# Side-chain requirements of a minibinder against a Dinoroseobacter kinase

The site on this Dinoroseobacter kinase posed a problem of mixed chemistry. Its helices and loops exposed nonpolar side chains among amides, hydroxyls and charged groups, so a binder had to cover hydrophobic surface without stranding polar atoms away from water. The starting design, an 87-residue minibinder, met this surface with two helices.

Target sequence: MDKRTLIDDALSDPGVLIVFGGLPGAGKSTIAEALAAQIGAVHLVIDRIEAPLKARLGADIGPLGYNVAYQVATSNLDLGHVVIADCVNPIAMTRNAWMSVAMGCQAKMVQVNIQCSDLQEHRRRVEKRLTERPRQGLPDWQSVQARQIDEWPEADLTIDTYMRTPDESVSAIVSALRRLAPSRFGADPFARGVMGSG

Starting binder sequence: MSKKERKAKRKFMEKQQKVARMNNQFSLKMISFFEERKKKSDSPDKKRIYQNQIEFTKKHMKRFKKGFKEFEEEFEEELEEDEEEED

Folding the sequences together gives this model.
């Protein structure tokens, strides 16, 4: 390690890429939105990127939406910002694509797997979303059940939304961020310093 | 560091090198997709969209290769430092 690298580290904190994954109806977007609001992260929602692209270019845009998301993530990570990538990530290929963004930006990556362990509750959430938002093309329960999601041994944290509220889930993720990216999230000002020993 | 720990760390790096090759192949497939769509596009605006994405993808591949090479060099330096401390 030469001294040029040391000086660069002292001038800026690296960005942090937080990659969410989980089946539809698992509670992922609720947690991602709350976390982004709490820590001031850029929230990249792939569906919101793809909608206007499909409107302009037609339904089959291939990987265009992901590539735009990678570009926005890269720009923000280069500035040292925190970015949440909000997508399903059911297989290793999609997870590896976000890893390449993080490595290209020399950013820390934190991987968060969101699941709902109770089958009846998961079904209820999927069916409730269909009733409340019928025009969004959300999957029905059979489609969600048919979708395989690979084990994710590389995930830094797994959240079970059946047993935790959104607030509890966000708190768990923040605690993991403090362990995994301590230069960025290590402690609040009142917890970092040595308090008077009296 | 034990021989067992050193073997495990090298196996980890071999896995990362495989992932890097897969990411590179994925990027090449994206470029191929965008070039085909550019050829089929019936307007200059659509052609510009696809061309911009081709250029970004190529730039991203270069950045990833550089970042991965630096990761490999730091990993190998750490292994060498651990061996020197055993002496």
């Amino acid at each position: 390690m030469d001294k040029r690298t040391l000086i660069d580290d002292a001038l800026s904190d690296p960005g942090v890429l937080i990659v969410f994954g989980g089946l539809p109806g698992a509670g992922k977007s609720t947690i991602a939105e709350a976390l982004a609001a709490q820590i001031g992260a850029v929230h990249l929602v792939i569906d919101r990127i793809e909608a206007p692209l499909k409107a302009r270019l037609g339904a089959d845009i291939g990987p265009l939406g992901y590539n735009v998301a990678y570009q926005v993530a890269t720009s923000n990570l280069d500035l040292g910002h925190v970015v949440i990538a909000d997508c399903v990530n059911p297989i290793a290929m999609t997870r590896n694509a976000w890893m390449s963004v993080a490595m290209g930006c020399q950013a820390k990556m934190v991987q968060v797997n969101i699941q709902c362990s109770d089958l009846q509750e998961h079904r209820r959430r999927v069916e409730k979303r269909l009733t409340e938002r019928p025009r969004q093309g959300l999957p029905d329960w059979q489609s969600v059940q048919a979708r395989q999601i690979d084990e994710w041994p590389e995930a830094d944290l797994t959240i079970d939304t059946y047993m935790r509220t959104p607030d509890e889930s966000v708190s768990a993720i923040v605690s993991a961020l403090r362990r995994l990216a301590p230069s960025r999230f290590g402690a609040d000002p009142f917890a970092r310093g040595v308090m008077g020993s009296g | 560091m034990s021989k067992k720990e050193r073997k495990a760390k090298r196996k980890f790096m071999e896995k990362q090198q495989k992932v890097a090759r897969m990411n590179n192949q994925f990027s090449l497939k994206m470029i191929s997709f965008f070039e085909e769509r550019k050829k089929k596009s019936d307007s200059p605006d659509k052609k510009r969209i696809y061309q911009n994405q081709i250029e970004f993808t190529k730039k991203h591949m270069k950045r990833f290769k550089k970042g991965f090479k630096e990761f490999e060099e730091e990993f190998e330096e750490e292994l060498e430092e651990d061996e020197e401390e055993e002496d």

All structures and binding effects described here, however plausible, were computed rather than measured. Each candidate was made from the best design so far, called the baseline, and compared with it. Edits always refer to binder positions.

## 1. F56W

The first candidate enlarged F56 on helix 2, which lay against target N67, Y70 and Q71. The binder with F56W was predicted to outbind the starting design and became the baseline. Tryptophan kept Y70 and Q71 and exchanged N67 for T74, suggesting that its broader ring better covered this stretch of target helix.

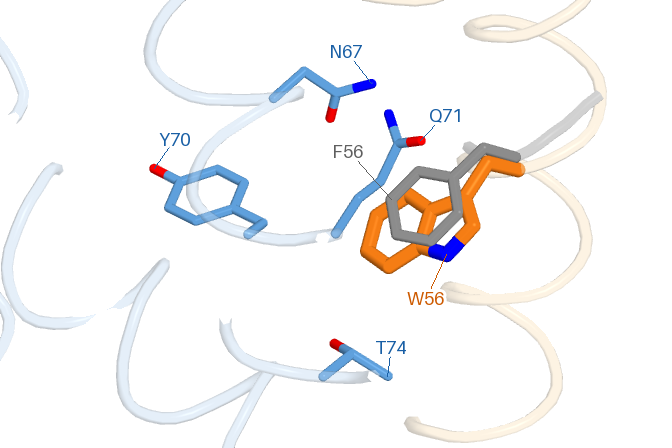
F56W beside target N67, Y70, Q71 and T74, with the old side chain gray, the new one orange and target residues blue. Throughout, dashed lines are the polar contacts of just the one model drawn; the text counts only contacts that most of the models share.

## 2. F33L

On helix 1, F33 covered the target loop residues I61, G62 and P63. The F33L variant was expected to show weaker binding than the baseline and was set aside. Leucine reached only P63, probably because a shorter, branched side chain could not span the loop as a flat ring did.

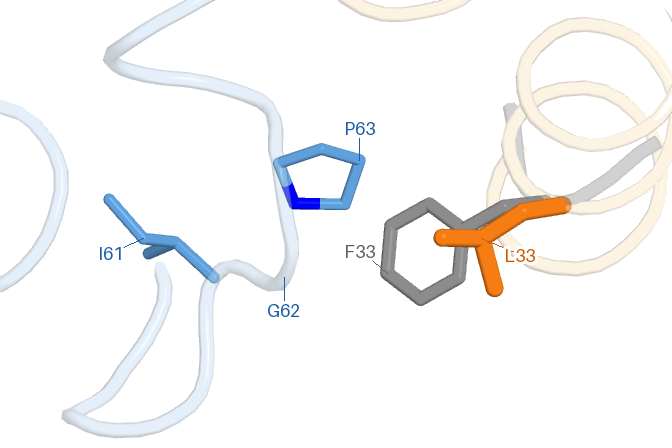
F33L beside target I61, G62 and P63.

## 3. Q17R+W56F

This candidate altered Q17 on helix 1, which had no stable target partner, and reverted W56, which touched target Y70, Q71 and T74. Against the baseline, Q17R+W56F was predicted to make a poorer binder, and neither edit was kept. R17 also found no partner, while F56 traded T74 back for N67. The reversion was the likelier cause, given candidate 1.

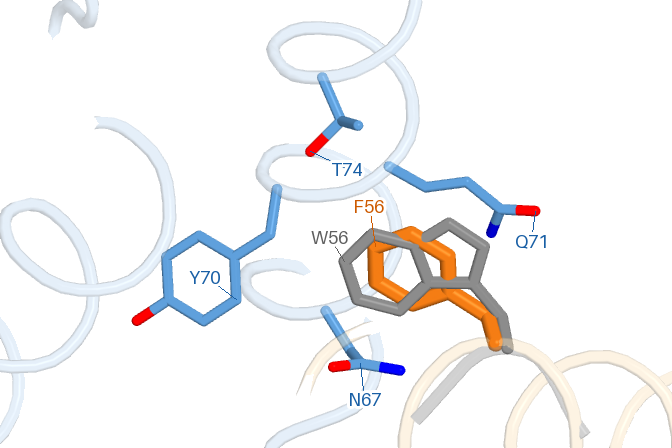
W56F beside target N67, Y70, Q71 and T74.

## 4. K46Q

K46 on helix 2 rested on target L57, close to the like charge of target R56. Were the binder to take on K46Q, the modelled result would be essentially no change in binding, so lysine stayed. Glutamine preserved the L57 contact, while binder E70 lost its hydrogen bond to target Q106. Any relief of repulsion was apparently small or offset.

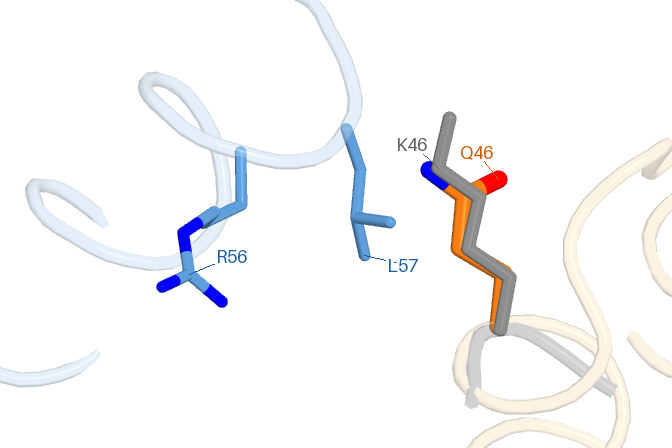
K46Q beside target R56 and L57.

## 5. V19N+R63N

V19 on helix 1 touched target N96. R63 on helix 2 formed a salt bridge with target D78 and lay against target G104, hydrogen bonding to its backbone. Here V19N+R63N lowered predicted binding and was dropped. N19 only grazed target N96 and M99, and N63 made no lasting contact. New interactions of binder D45 with target R56 and binder Y50 with target L57 evidently did not compensate, although the cost could not be divided between the edits.

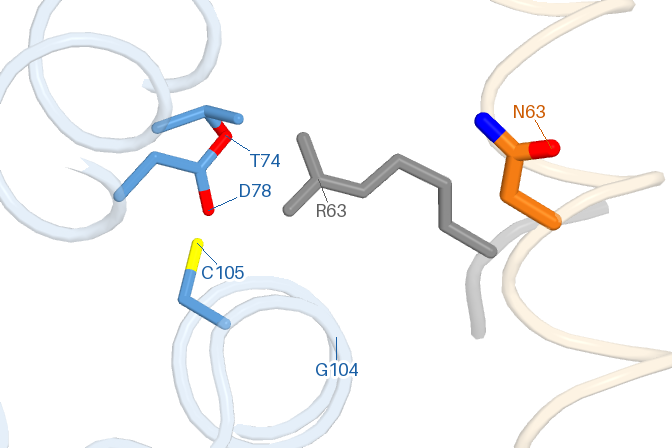
R63N beside target T74, D78, G104 and C105.

## 6. R63Q

This candidate changed only R63, the partner of target D78 and G104. With R63Q, the binder ended up binding far worse in the prediction, and arginine was retained. Glutamine held neither partner, presumably lacking the charge and reach. Binder H60 also lost its packing against target S100 and V101, and binder E70 its bond to target Q106, despite added contacts on helix 1.

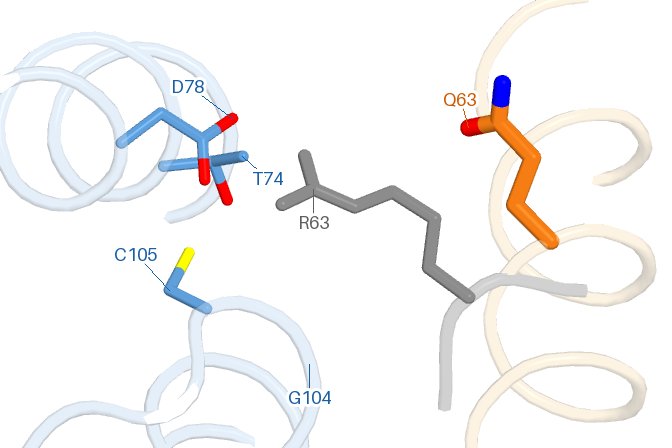
R63Q beside target T74, D78, G104 and C105.

## 7. F34R

F34 on helix 1 sat against target P63, L64 and N67. The binder with F34R was predicted to underperform the baseline by a wide margin and was discarded. It could not be placed reliably on the target, leaving its contacts unknown. Bringing a charge against proline and leucine plausibly carried a heavy desolvation cost.

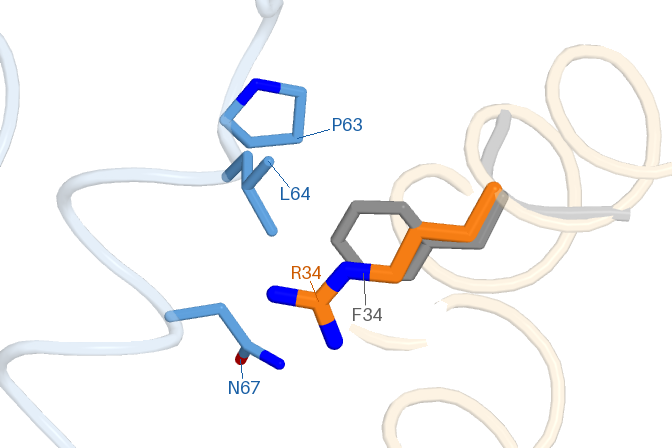
F34R, laid onto the earlier design's pose, beside target P63, L64 and N67.

## 8. N23F+R37H

On helix 1, N23 hydrogen bonded to target S100, while R37 engaged target D60 through a salt bridge and a backbone hydrogen bond. The N23F+R37H variant was expected to bind more weakly than the baseline and was not kept. F23 lay against target A97 and S100, H37 scarcely reached D60, and binder E70 lost its bond to target Q106. The added packing probably failed to repay the lost polar interactions, though neither edit was tested alone.

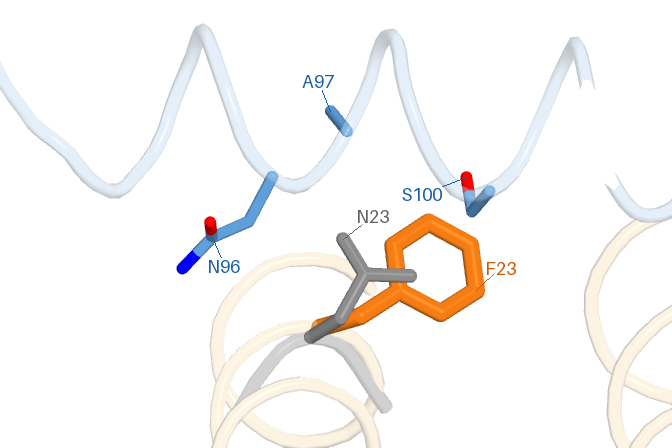
N23F beside target N96, A97 and S100.

## 9. R63V

A small, branched hydrophobe next replaced R63, which linked target D78 and the G104 backbone. Against the baseline, R63V was predicted to leave a much poorer binder and was rejected. Valine still touched G104 but could form neither polar interaction, implying that packing alone was insufficient here.

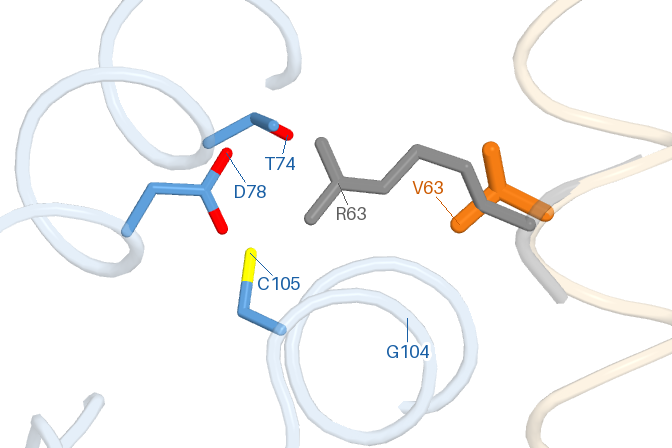
R63V beside target T74, D78, G104 and C105.

## 10. F26Y+K46A

F26 on helix 1 contacted target M93, and K46 lay on target L57 near R56. Were the binder to take on F26Y+K46A, the computed result would be an improvement in binding, so both edits entered the baseline. Y26 touched target A97 as well as M93, while A46 shed the like charge and only brushed L57. Either change could have helped, although the neutral K46Q result argued against charge removal as the whole explanation.

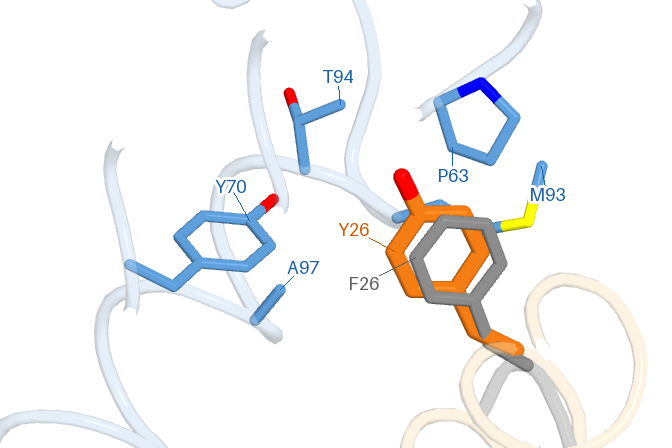
F26Y beside target P63, Y70, M93, T94 and A97.

## 11. M30W+R37D

On helix 1, M30 touched target P63 and N67, and R37 paired with target D60. Here M30W+R37D sharply lowered predicted binding, and the baseline stood. W30 spread across target P63, Y70, M93 and T94, but D37 had no stable partner. Binder V19, Y26 and T57 also lost their respective contacts with target N96, A97 and N67. Charge reversal near D60, displacement by the bulky indole, or both could have been responsible.

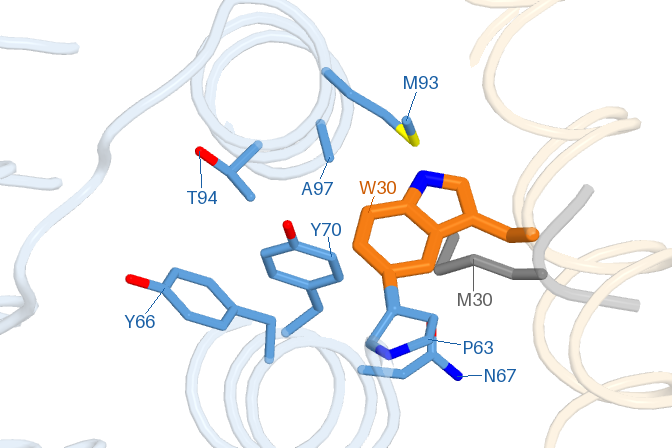
M30W beside target P63, Y66, N67, Y70, M93, T94 and A97.

## 12. F34I

This candidate put an aliphatic side chain in place of F34, whose ring met target P63, L64 and N67. With F34I, the modelled binder ended up binding worse, so phenylalanine remained. Isoleucine retained only L64, although helix 2 gained contacts with target L57 and V68. Hydrophobicity without the ring's shape was apparently not enough.

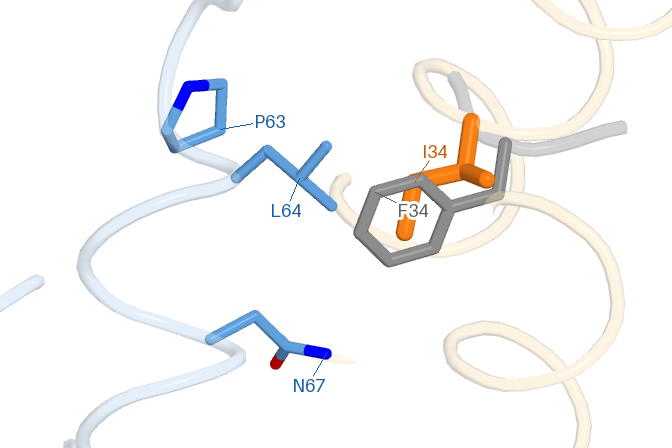
F34I beside target P63, L64 and N67.

## 13. F34Y+F68M

F34, against target P63, L64 and N67, was changed together with F68 on helix 2, which touched target M103. The binder with F34Y+F68M was predicted to fall far below the baseline and was dropped. No dependable arrangement of the complex emerged, so contacts could not explain the loss. A poorly accommodated hydroxyl would fit the sensitivity of position 34, but F68M could also have contributed.

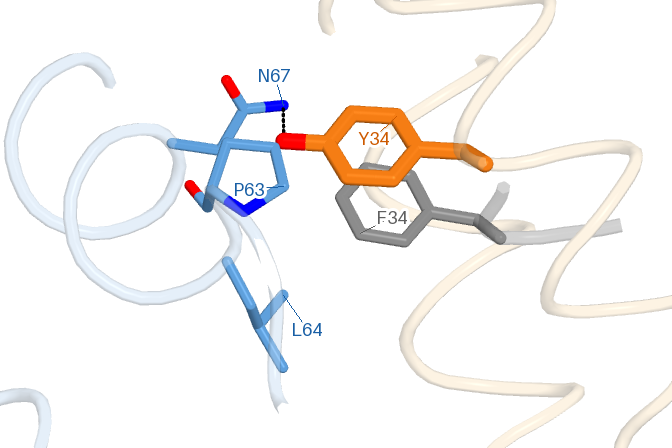
F34Y beside target P63, L64 and N67.

## 14. R63G

This edit removed the R63 side chain, which bonded to target D78 and G104. The R63G variant was expected to show weaker binding than the baseline and was not adopted. Glycine made no persistent contact, and binder W56, H60 and F71 lost packing against target T74, S100 and M103, respectively. The missing polar interactions were again the likely cause, though the contacts did not explain why glycine cost less than glutamine or valine had on the earlier baseline.

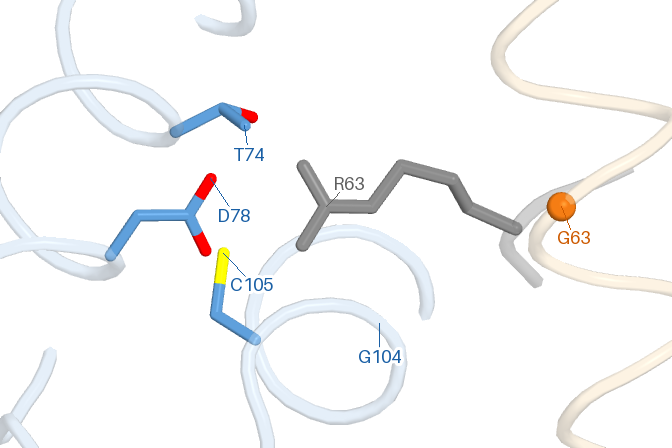
R63G beside target T74, D78, G104 and C105.

## 15. F71Y

F71 on helix 2, which rested on target M103, gained a hydroxyl. Against the baseline, F71Y was predicted to leave binding about unchanged, and it was not carried forward. Tyrosine maintained the M103 contact, suggesting that the ring did the work and the hydroxyl was merely tolerated.

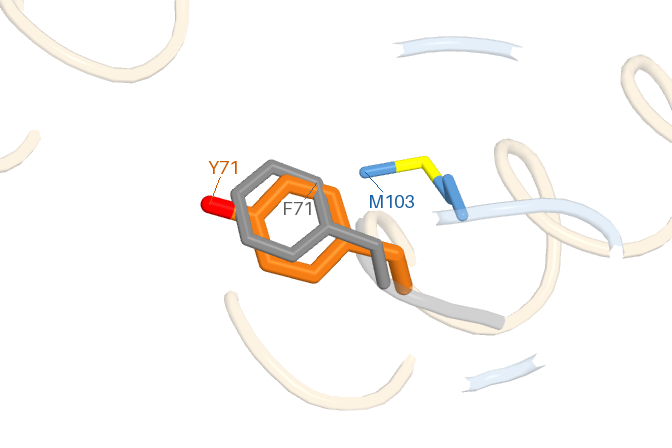
F71Y beside target M103.

## 16. G67A

Binder G67 on helix 2 made only marginal contact with target M103. Were the binder to take on G67A, the predicted result would be better binding, and this candidate became the baseline. The new methyl group settled against M103, and binder R63 gained contact with target C105. Alanine probably filled a small gap, and its greater helix propensity may also have steadied this segment.

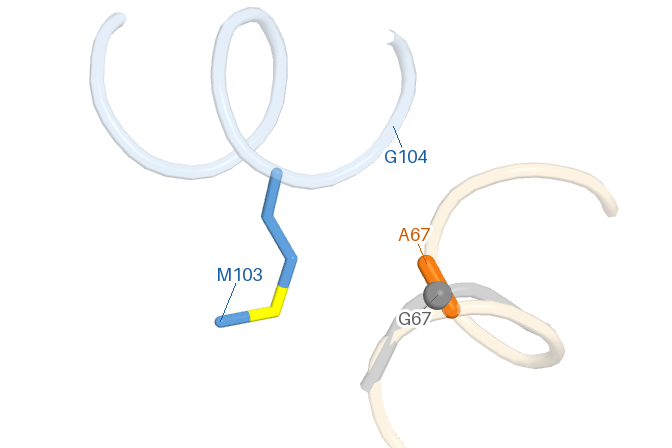
G67A beside target M103 and G104.

## 17. Q16M

Q16 on helix 1 had no consistent contact with the target. Here Q16M kept predicted binding roughly steady, so glutamine was retained. Methionine reached target M99, but the contact was perhaps too peripheral to repay the ordering of a flexible side chain.

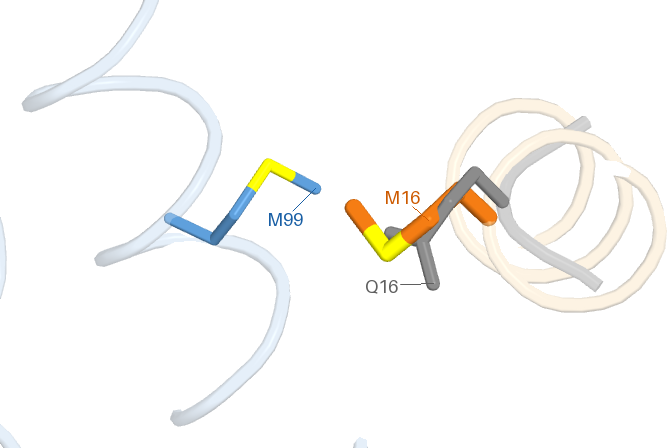
Q16M beside target M99.

## 18. F64E

F64 on helix 2 covered target M99, S100 and M103. With F64E, the binder ended up with weaker computed binding, and the edit was rejected. Glutamate kept S100 and M103 but lost M99, while binder N23 exchanged its hydrogen bond to S100 for packing. A carboxylate probably suited this methionine-rich surface less well than an aromatic ring.

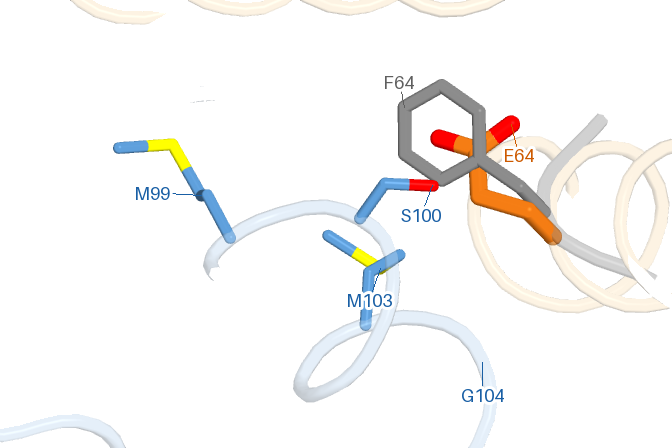
F64E beside target M99, S100, M103 and G104.

## The resulting design

The best design overall was candidate 16, carrying F26Y+K46A+F56W+G67A. It was predicted to bind far better than the starting design, and its interface was modelled with confidence.

Final binder sequence: MSKKERKAKRKFMEKQQKVARMNNQYSLKMISFFEERKKKSDSPDAKRIYQNQIEWTKKHMKRFKKAFKEFEEEFEEELEEDEEEED

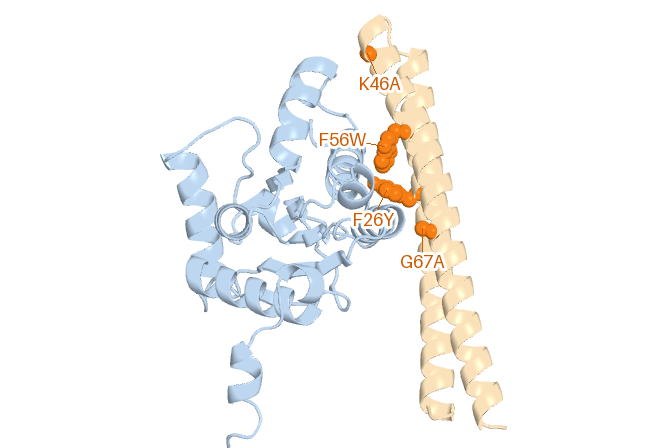
The final complex, with the target pale blue, the binder pale orange and the side chains that differ from the start as orange spheres.

## What the target wanted from a binder

The predictions favored a nonpolar, largely aromatic interface flanked by arginines. On the binder, this meant phenylalanine at 33 and 34 around target P63, tryptophan at 56 along target Y70, Q71 and T74, and phenylalanine at 64 with alanine at 67 against target M103. Binder R63, paired with target D78 and the G104 backbone, was the best-supported polar anchor. Binder R37 opposite target D60 also appeared valuable, as did Y26 together with A46, but that evidence came only from paired edits. Binder positions 16, 46 and 71 tolerated the substitutions tried.

The predictions disfavored charges at binder positions 34 and 64, aliphatic replacements for the rings at 33 and 34, and every tested substitute for R63. They favored modest additions of nonpolar surface that left the salt bridges to the target's aspartates intact.